# Reading a Nanobody Interface on a Hexapeptide Repeat Transferase

The surface covered by the binder combines an apolar patch with a rim of charge. Prolines, valines and an isoleucine, supplied by strands and a neighbouring loop, form the patch. Lysines, arginine and glutamates surround it, some of them on a helix. The surface belongs to a hexapeptide repeat-containing transferase from Bacteria, and the binder is a nanobody. Proteins of this family typically build their repeats into a left-handed parallel β-helix.

Structures and outcomes alike were computed with a structure prediction model; none has been confirmed by experiment.

Target sequence: MIKEFLDKKPMIHEGTFIAENSTIVGDVEIGKDSSIWFGAVIRGDENSIKIGEGSNVQDNSIIHVDEHKVTIGNFVTVGHGAILHGCDIEDEVLIGMGATVLSGAKIGKNTIIGAGALVKENANIPEGVLCVGIPAKVVRILNQEERNGLKEHSIEYIKLSKKYK

Starting nanobody sequence: QVQLQESGGGLVQAGGSLRLSCAASGTILSAASNGWYRQAPGKEREFVAAIFRDGQIVYADSVKGRFTISRDNAKNTVYLQMNSLKPEDTAVYYCAVTLVDENDRITNDYWGQGTQVTVSS

Predicted complex (target, then binder):
Amino acid sequence: MIKEFLDKKPMIHEGTFIAENSTIVGDVEIGKDSSIWFGAVIRGDENSIKIGEGSNVQDNSIIHVDEHKVTIGNFVTVGHGAILHGCDIEDEVLIGMGATVLSGAKIGKNTIIGAGALVKENANIPEGVLCVGIPAKVVRILNQEERNGLKEHSIEYIKLSKKYK
Amino acid sequence: QVQLQESGGGLVQAGGSLRLSCAASGTILSAASNGWYRQAPGKEREFVAAIFRDGQIVYADSVKGRFTISRDNAKNTVYLQMNSLKPEDTAVYYCAVTLVDENDRITNDYWGQGTQVTVSS
């Protein structure tokens, strides 16, 4: 379902896959070749949500805003059942399944947030790291193979989404 | 060619202090992420501390409050000040650098040869 709210209509660019049972409301922009998967909810009613190119928001994930907008960069993977609220996710980040990222948090590019992790309000996660746990903590810097794999993983989702069209 | 040389290790009594240095050539440390790792006998290498290009600093929980990472850009050197040392801090300490390319992409990792730190009870 794609729904206008207070004269703000979602802007969805070419090559995007939108699952039929997903919900997209209000001030939302979704970039080229991105995909929104089954049961995902993206609600830009109190503020804006911008998703870059080649990013995927996987099944049952929730993206909502408050006084903080949501910005998601290019080639980002938002894993199954993740919750993003009022946060800034830079390019080539992987948000593990079931992770929660709270308002005001910023996640640097080329970073992995582990499955089930909780990124606290206003946390500033540096680029190129692995962050895990509740609350999420940096446990190491990613190696070169891991960093290169983040964009490749999102590209595999682009390819998969094309098969649904 | 990027080269990293660690120094400042040695034998110290528990409760003592050491300062490790990592001098770099072939790269500018302020334009890179700089980290310290350690490996105790029979254990996997573990993260200790990092200073990032934007100046953000992160410590492993086991060293927070005791260790301080800093960078001297004029000397192109990263330091690890280790205070209140414990026997479990005994390890080979490695300096690591992660570079970025002209497109601001994080690229190659480089490692020093390591310096031994031994903390006696």

Residues are numbered sequentially along each chain, not by an antibody scheme. In the starting model, the binder's F52 lay against the target's P126 and V129, while binder V58 covered V138. Binder R53 paired with target E127, R105 with E92, D104 with K109, and D109 with R147. Binder I106 reached N110, E127 and R147.

Each variant below was compared with the parent sequence, the best design up to that point. A variant predicted to be better became the next parent; otherwise the parent stayed as it was.

## I106P/D109S

Both mutations fell in CDR3. In the parent sequence, I106 packed against the target's N110, E127 and R147, and D109 formed a salt bridge with R147.

The I106P/D109S variant probably binds much less strongly, and the parent was kept. The model gave no trustworthy placement, so new contacts cannot be described. Serine has no charge with which to answer R147, which may have contributed, but the paired mutations cannot be judged separately.

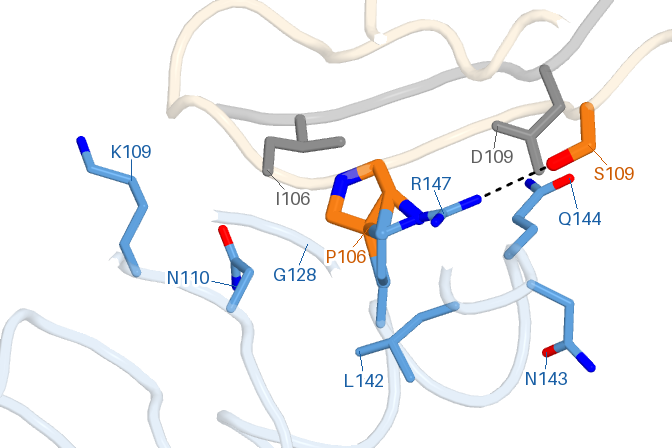
Close-up of I106P/D109S near target residues N110, N143, Q144 and R147. Each close-up shows one of several predicted models, with close polar atoms joined by dashes; only those that persist from model to model count as bonds in the text.

## D104L

D104, also in CDR3, held the target's K109 twice: through a side-chain salt bridge and through a hydrogen bond from its own backbone.

The D104L variant — a drop; it was predicted to bind the target far worse, so D104 remained. No reliable pose emerged. Leucine is uncharged and cannot form the salt bridge to K109, a likely reason for the loss. Here a single mutation carried the whole effect.

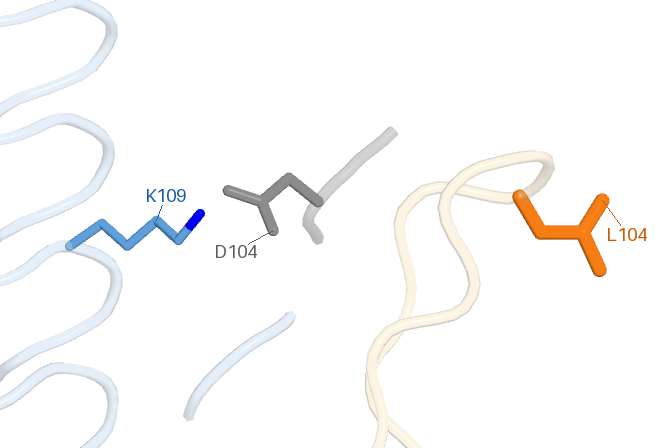
Close-up of D104L, laid onto the parent pose, beside target residue K109.

## F52M

F52 sits in CDR2, where its aromatic ring packed on the target's P126 and V129.

When F52M was put into the binder, predicted affinity for the target rose by a large margin, and M52 was carried forward. The methionine touched P126, V129 and also I141. The whole pose shifted: F47 gained V138 and V58 gained P126, while D104 lost its backbone hydrogen bond to K109 and N108 its hydrogen bond to Q144. Methionine is flexible and still apolar, which may have suited this patch, although the wider shift probably mattered too.

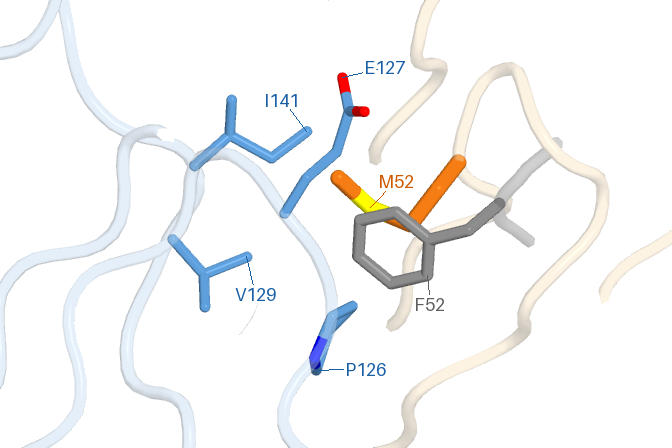
Close-up of F52M against target residues P126, E127, V129 and I141.

## L29F/D54N

L29 in CDR1 and D54 in CDR2 had no steady contact with the target in the parent sequence.

In the L29F/D54N variant, the binder's predicted hold on the target was much weaker, and neither mutation was kept. The modelled complex was too uncertain to read. The parent's contacts do not explain the result, and the pair alone does not show which mutation did the harm.

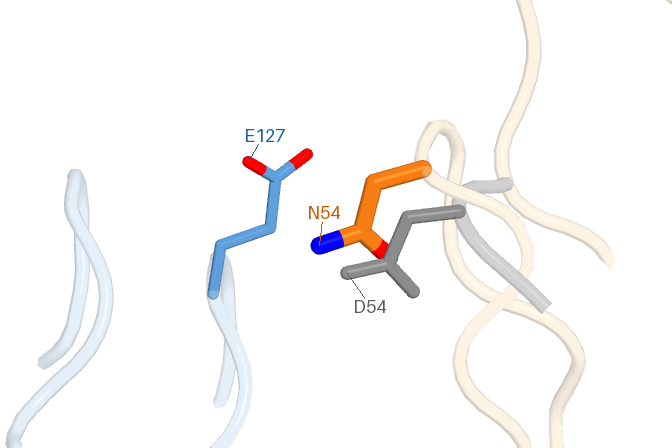
Close-up of D54N, with target residue E127 nearby.

## S33D/R105G

S33 in CDR1 made only a marginal contact with the target's I141. R105 in CDR3 was far more engaged: it formed a salt bridge with E92 and packed on N148, though it also lay near the like-charged K151.

The predicted affinity conferred by S33D/R105G trailed that of the parent sequence by a wide margin, so S33 and R105 stayed. Once more, the model offered no dependable arrangement. Glycine has no side chain to pair with E92, a plausible cause, but S33D may have contributed.

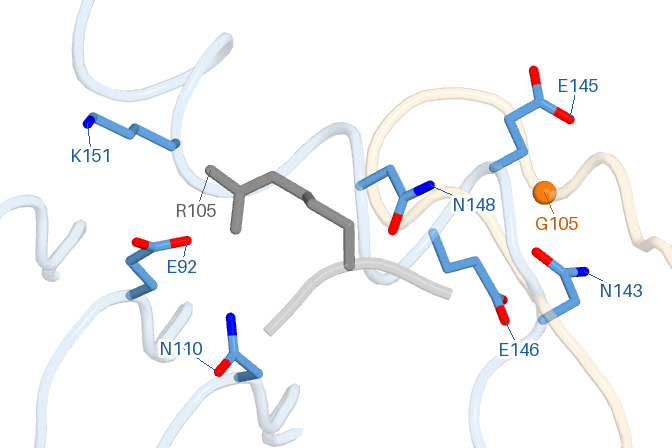
Close-up of R105G, laid onto the parent pose, near target residues E92, N148 and K151.

## L29F

This mutation returned without D54N. L29 still had no steady target contact of its own.

Against the target, the L29F form was predicted to perform worse than the parent sequence, and L29 was retained. F29 made no steady contact either. The differences appeared elsewhere: F47 lost V138 and M52 lost V129. The bulkier aromatic ring may have disturbed the apolar packing indirectly. The loss was smaller than that of L29F/D54N, which hints that D54N added to the earlier damage.

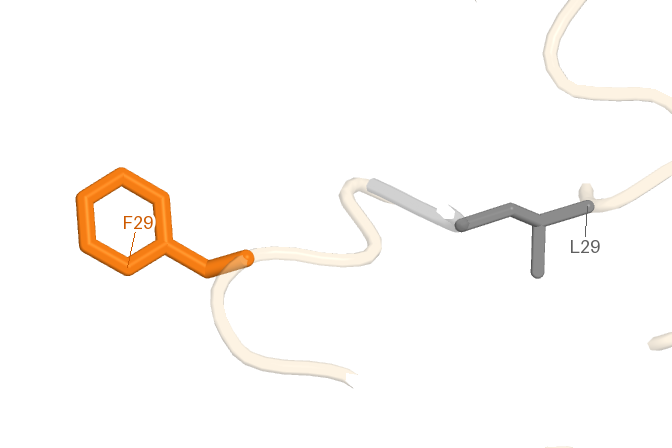
Close-up of L29F, with the parent binder laid onto the variant's pose; no target residue is close enough to be drawn.

## R105E

R105 was now changed alone. In the parent sequence it still paired with the target's E92, packed on N148 and lay close to K151.

The R105E variant probably binds far less strongly, and R105 was kept. The prediction did not settle on a credible pose. Glutamate carries the same charge as E92, so repulsion would likely have replaced attraction. The nearby K151 evidently did not compensate in the model.

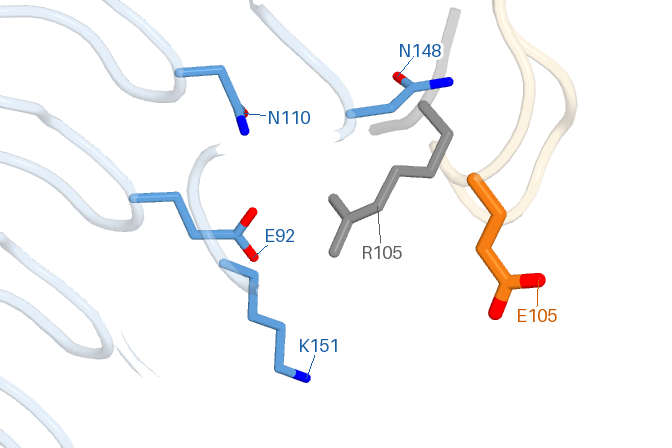
Close-up of R105E, laid onto the parent pose, near target residues E92, N110, N148 and K151.

## V58Y/I106G

V58 in CDR2 packed on the target's P126 and V138. I106 in CDR3 packed on N143, Q144 and R147, and its backbone hydrogen-bonded to N148.

The V58Y/I106G variant — another drop; it was predicted to bind the target far worse, leaving V58 and I106 in place. Its pose could not be trusted. Glycine removes the side chain that had packed at position 106, which may explain part of the loss. The share due to V58Y is unknown.

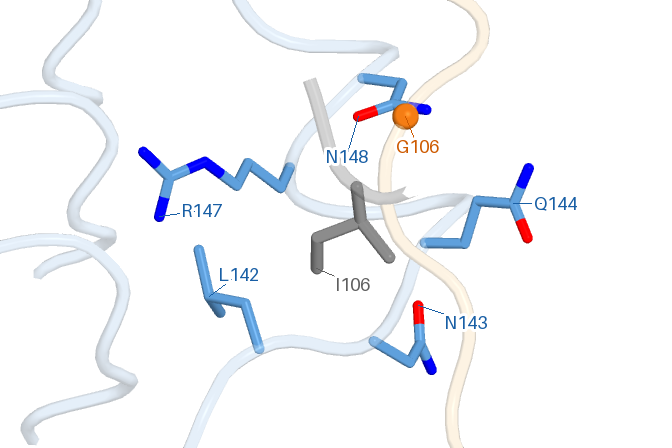
Close-up of I106G, laid onto the parent pose, near target residues N143, Q144, R147 and N148.

## V100I/I106V

Both mutations exchanged one branched, apolar CDR3 residue for another. V100 packed on the target's R147. I106 packed on N143, Q144 and R147, with its backbone hydrogen bond to N148.

When V100I/I106V was put into the binder, predicted affinity for the target rose plainly, and both mutations were carried forward. I100 and V106 kept all the contacts of the residues they replaced. The listed contacts therefore do not explain the gain; a slightly better fit of similar side chains is possible. Neither mutation can claim the credit alone.

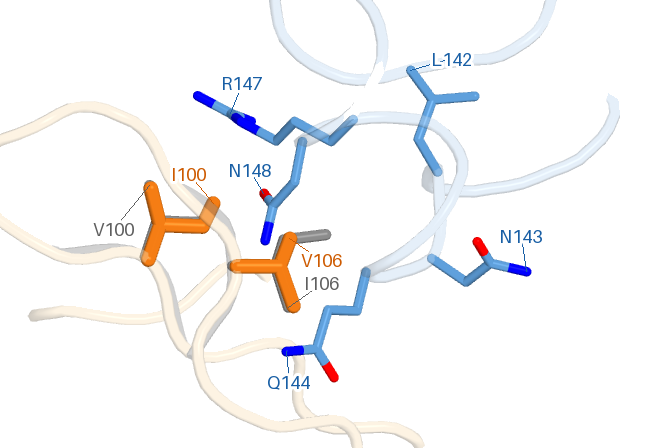
Close-up of V100I/I106V near target residues N143, Q144, R147 and N148.

## I100Y

The newly adopted I100 packed on the target's R147.

In the I100Y variant, the binder's predicted hold on the target was weaker, so I100 stayed. Y100 still packed on R147, M52 gained I141, and the backbone of T107 gained a hydrogen bond to Q144. Against this, Q56 lost its hydrogen bond to the backbone of N124, and D104 no longer packed on K109. Tyrosine is larger and more polar than isoleucine, and may have disturbed these neighbours while keeping its own contact.

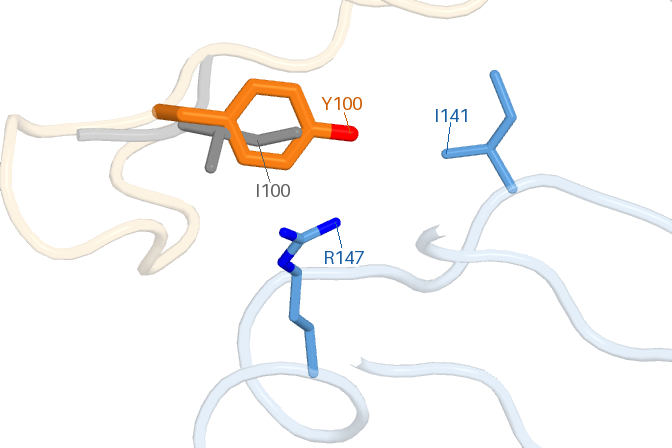
Close-up of I100Y near target residues I141 and R147.

## M52F/R53Q

These neighbours share CDR2. M52 packed on the target's P126 and V129. R53 formed a salt bridge with E127 while lying close to the like-charged K109 and R147.

The predicted affinity conferred by M52F/R53Q fell far short of the parent sequence, and both mutations were dropped. The pose shifted: F52 packed on V138, V139, R140 and I141 instead, while Q53 found no steady contact. I100 also lost R147. Glutamine is uncharged and cannot replace the salt bridge to E127, a probable factor, though M52F changed at the same time.

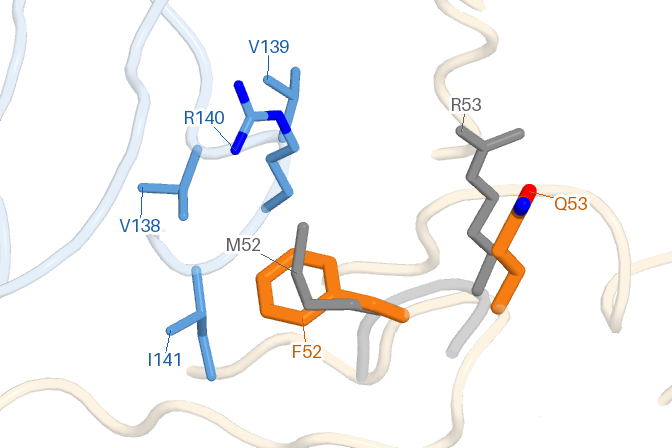
Close-up of M52F/R53Q, with the parent binder laid onto the variant's pose, near target residues V138, V139, R140 and I141.

## M52Y/R53D

The same positions were changed again, from the same parent contacts: M52 on P126 and V129, R53 paired with E127.

Against the target, the M52Y/R53D form was predicted to perform far worse than the parent sequence, which remained in use. No clear binding arrangement was found. Aspartate shares the charge of E127 and would tend to repel it, a likely contributor. The effect of tyrosine at position 52 cannot be separated from it.

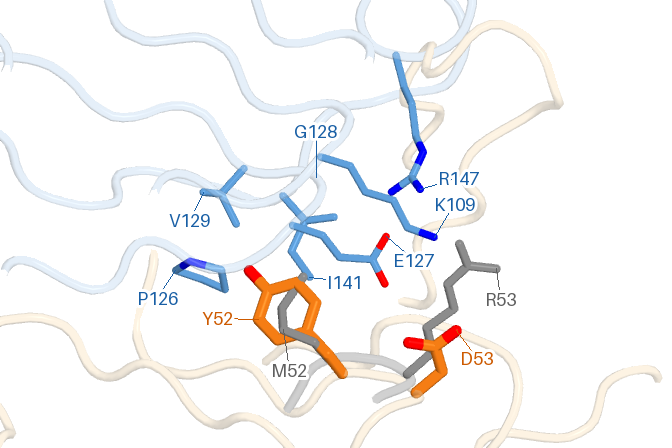
Close-up of M52Y/R53D, laid onto the parent pose, near target residues P126, E127, V129 and I141.

## G35L/R105S

G35 in CDR1 just grazed the target's I141. R105 kept its salt bridge with E92 and its packing on N148, still close to K151.

The G35L/R105S variant probably binds much less strongly, and G35 and R105 were kept. The binder adopted a different pose, in which L35 packed on V138 and S105 had no steady contact. Uncharged serine cannot pair with E92, which may account for some of the loss; G35L may account for the rest.

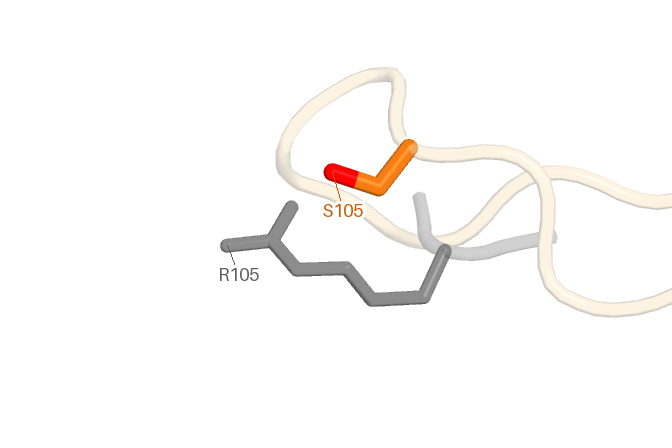
Close-up of R105S, with the parent binder laid onto the variant's pose; no target residue is close enough to be drawn.

## M52F/D109E

M52 packed on the target's P126 and V129. The side chain of D109 now hydrogen-bonded to the backbone of Q144.

The M52F/D109E variant — a keeper; it was predicted to bind the target plainly better, and both mutations were carried forward. F52 packed on P126, V129 and I141, while E109 packed on N143. D104 lost a salt bridge with R147. The broad apolar ring of phenylalanine may have covered the patch well, but the gain belongs to the pair.

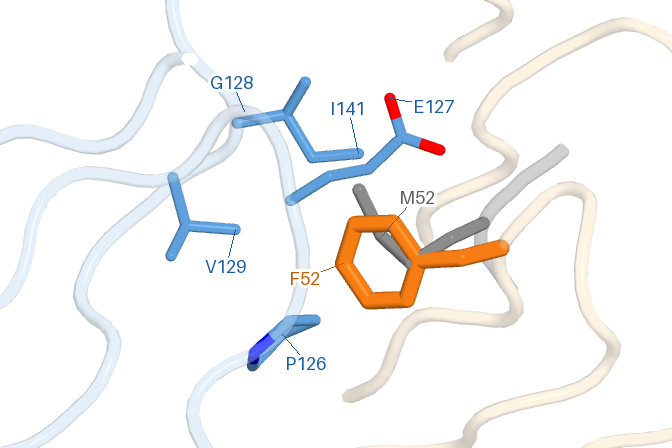
Close-up of M52F against target residues P126, V129 and I141.

## S33A/R53Q

S33 packed on the target's I141. R53 paired with E127, with K109 and R147 close by.

When S33A/R53Q was put into the binder, predicted affinity for the target fell sharply, and neither mutation was kept. The pose was different: A33 packed on V139, and Q53 made no steady contact. Loss of the charge facing E127 is again a plausible reason, though S33A was changed too.

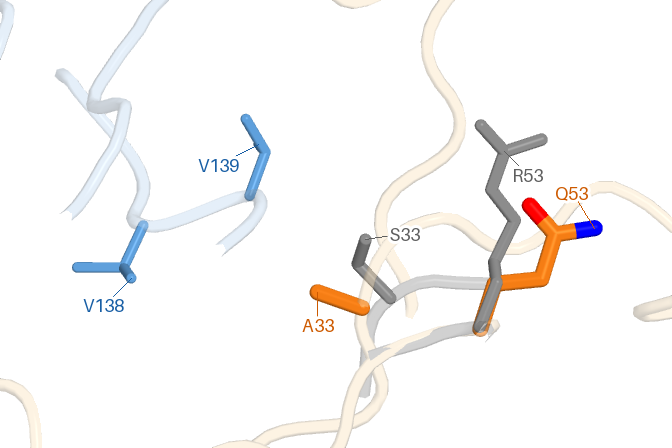
Close-up of S33A/R53Q, with the parent binder laid onto the variant's pose, near target residues V138 and V139.

## The final design

The best design was the M52F/D109E variant. It differs from the starting sequence by V100I, I106V and D109E, since position 52 passed through methionine and returned to phenylalanine. It was predicted to bind far better than the start, with a confidently modelled interface.

Final nanobody sequence: QVQLQESGGGLVQAGGSLRLSCAASGTILSAASNGWYRQAPGKEREFVAAIFRDGQIVYADSVKGRFTISRDNAKNTVYLQMNSLKPEDTAVYYCAVTLIDENDRVTNEYWGQGTQVTVSS

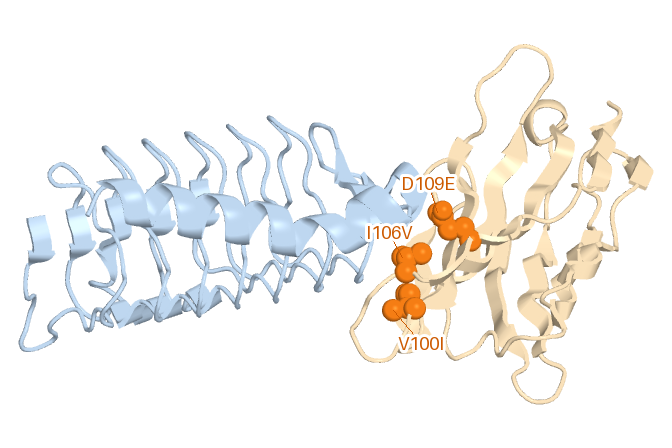
The whole final complex, with the target pale blue, the binder pale orange, and the side chains that differ from the start shown as orange spheres.

## What this target wants from a binder

The predictions favor an apolar centre held in place by well-matched charges.

At binder position 52, an apolar side chain should cover P126 and V129. Methionine and phenylalanine each served, and which was preferred seemed to depend on the rest of the sequence. V58 supports the same patch; the tyrosine tried there failed, but alongside another mutation.

The charges deserve the most caution. R105 faces E92, and every replacement tried was predicted to be far worse, including glutamate on its own. D104 faces K109, and leucine alone was very costly. R53 faces E127; its replacements also failed badly, though always in company.

In CDR3, positions 100 and 106 favor branched, apolar side chains near R147. Isoleucine at 100 with valine at 106 did best, while tyrosine at 100 was worse. Proline and glycine at 106 look unwise, though neither was tested alone. At 109, glutamate was part of a successful pair and serine part of a failed one, which leans toward keeping an acid.

Finally, a residue without target contacts is not necessarily free to change: L29F alone weakened the predicted binding. The predictions favor conserving the charge pairs and making modest changes in apolar shape around them.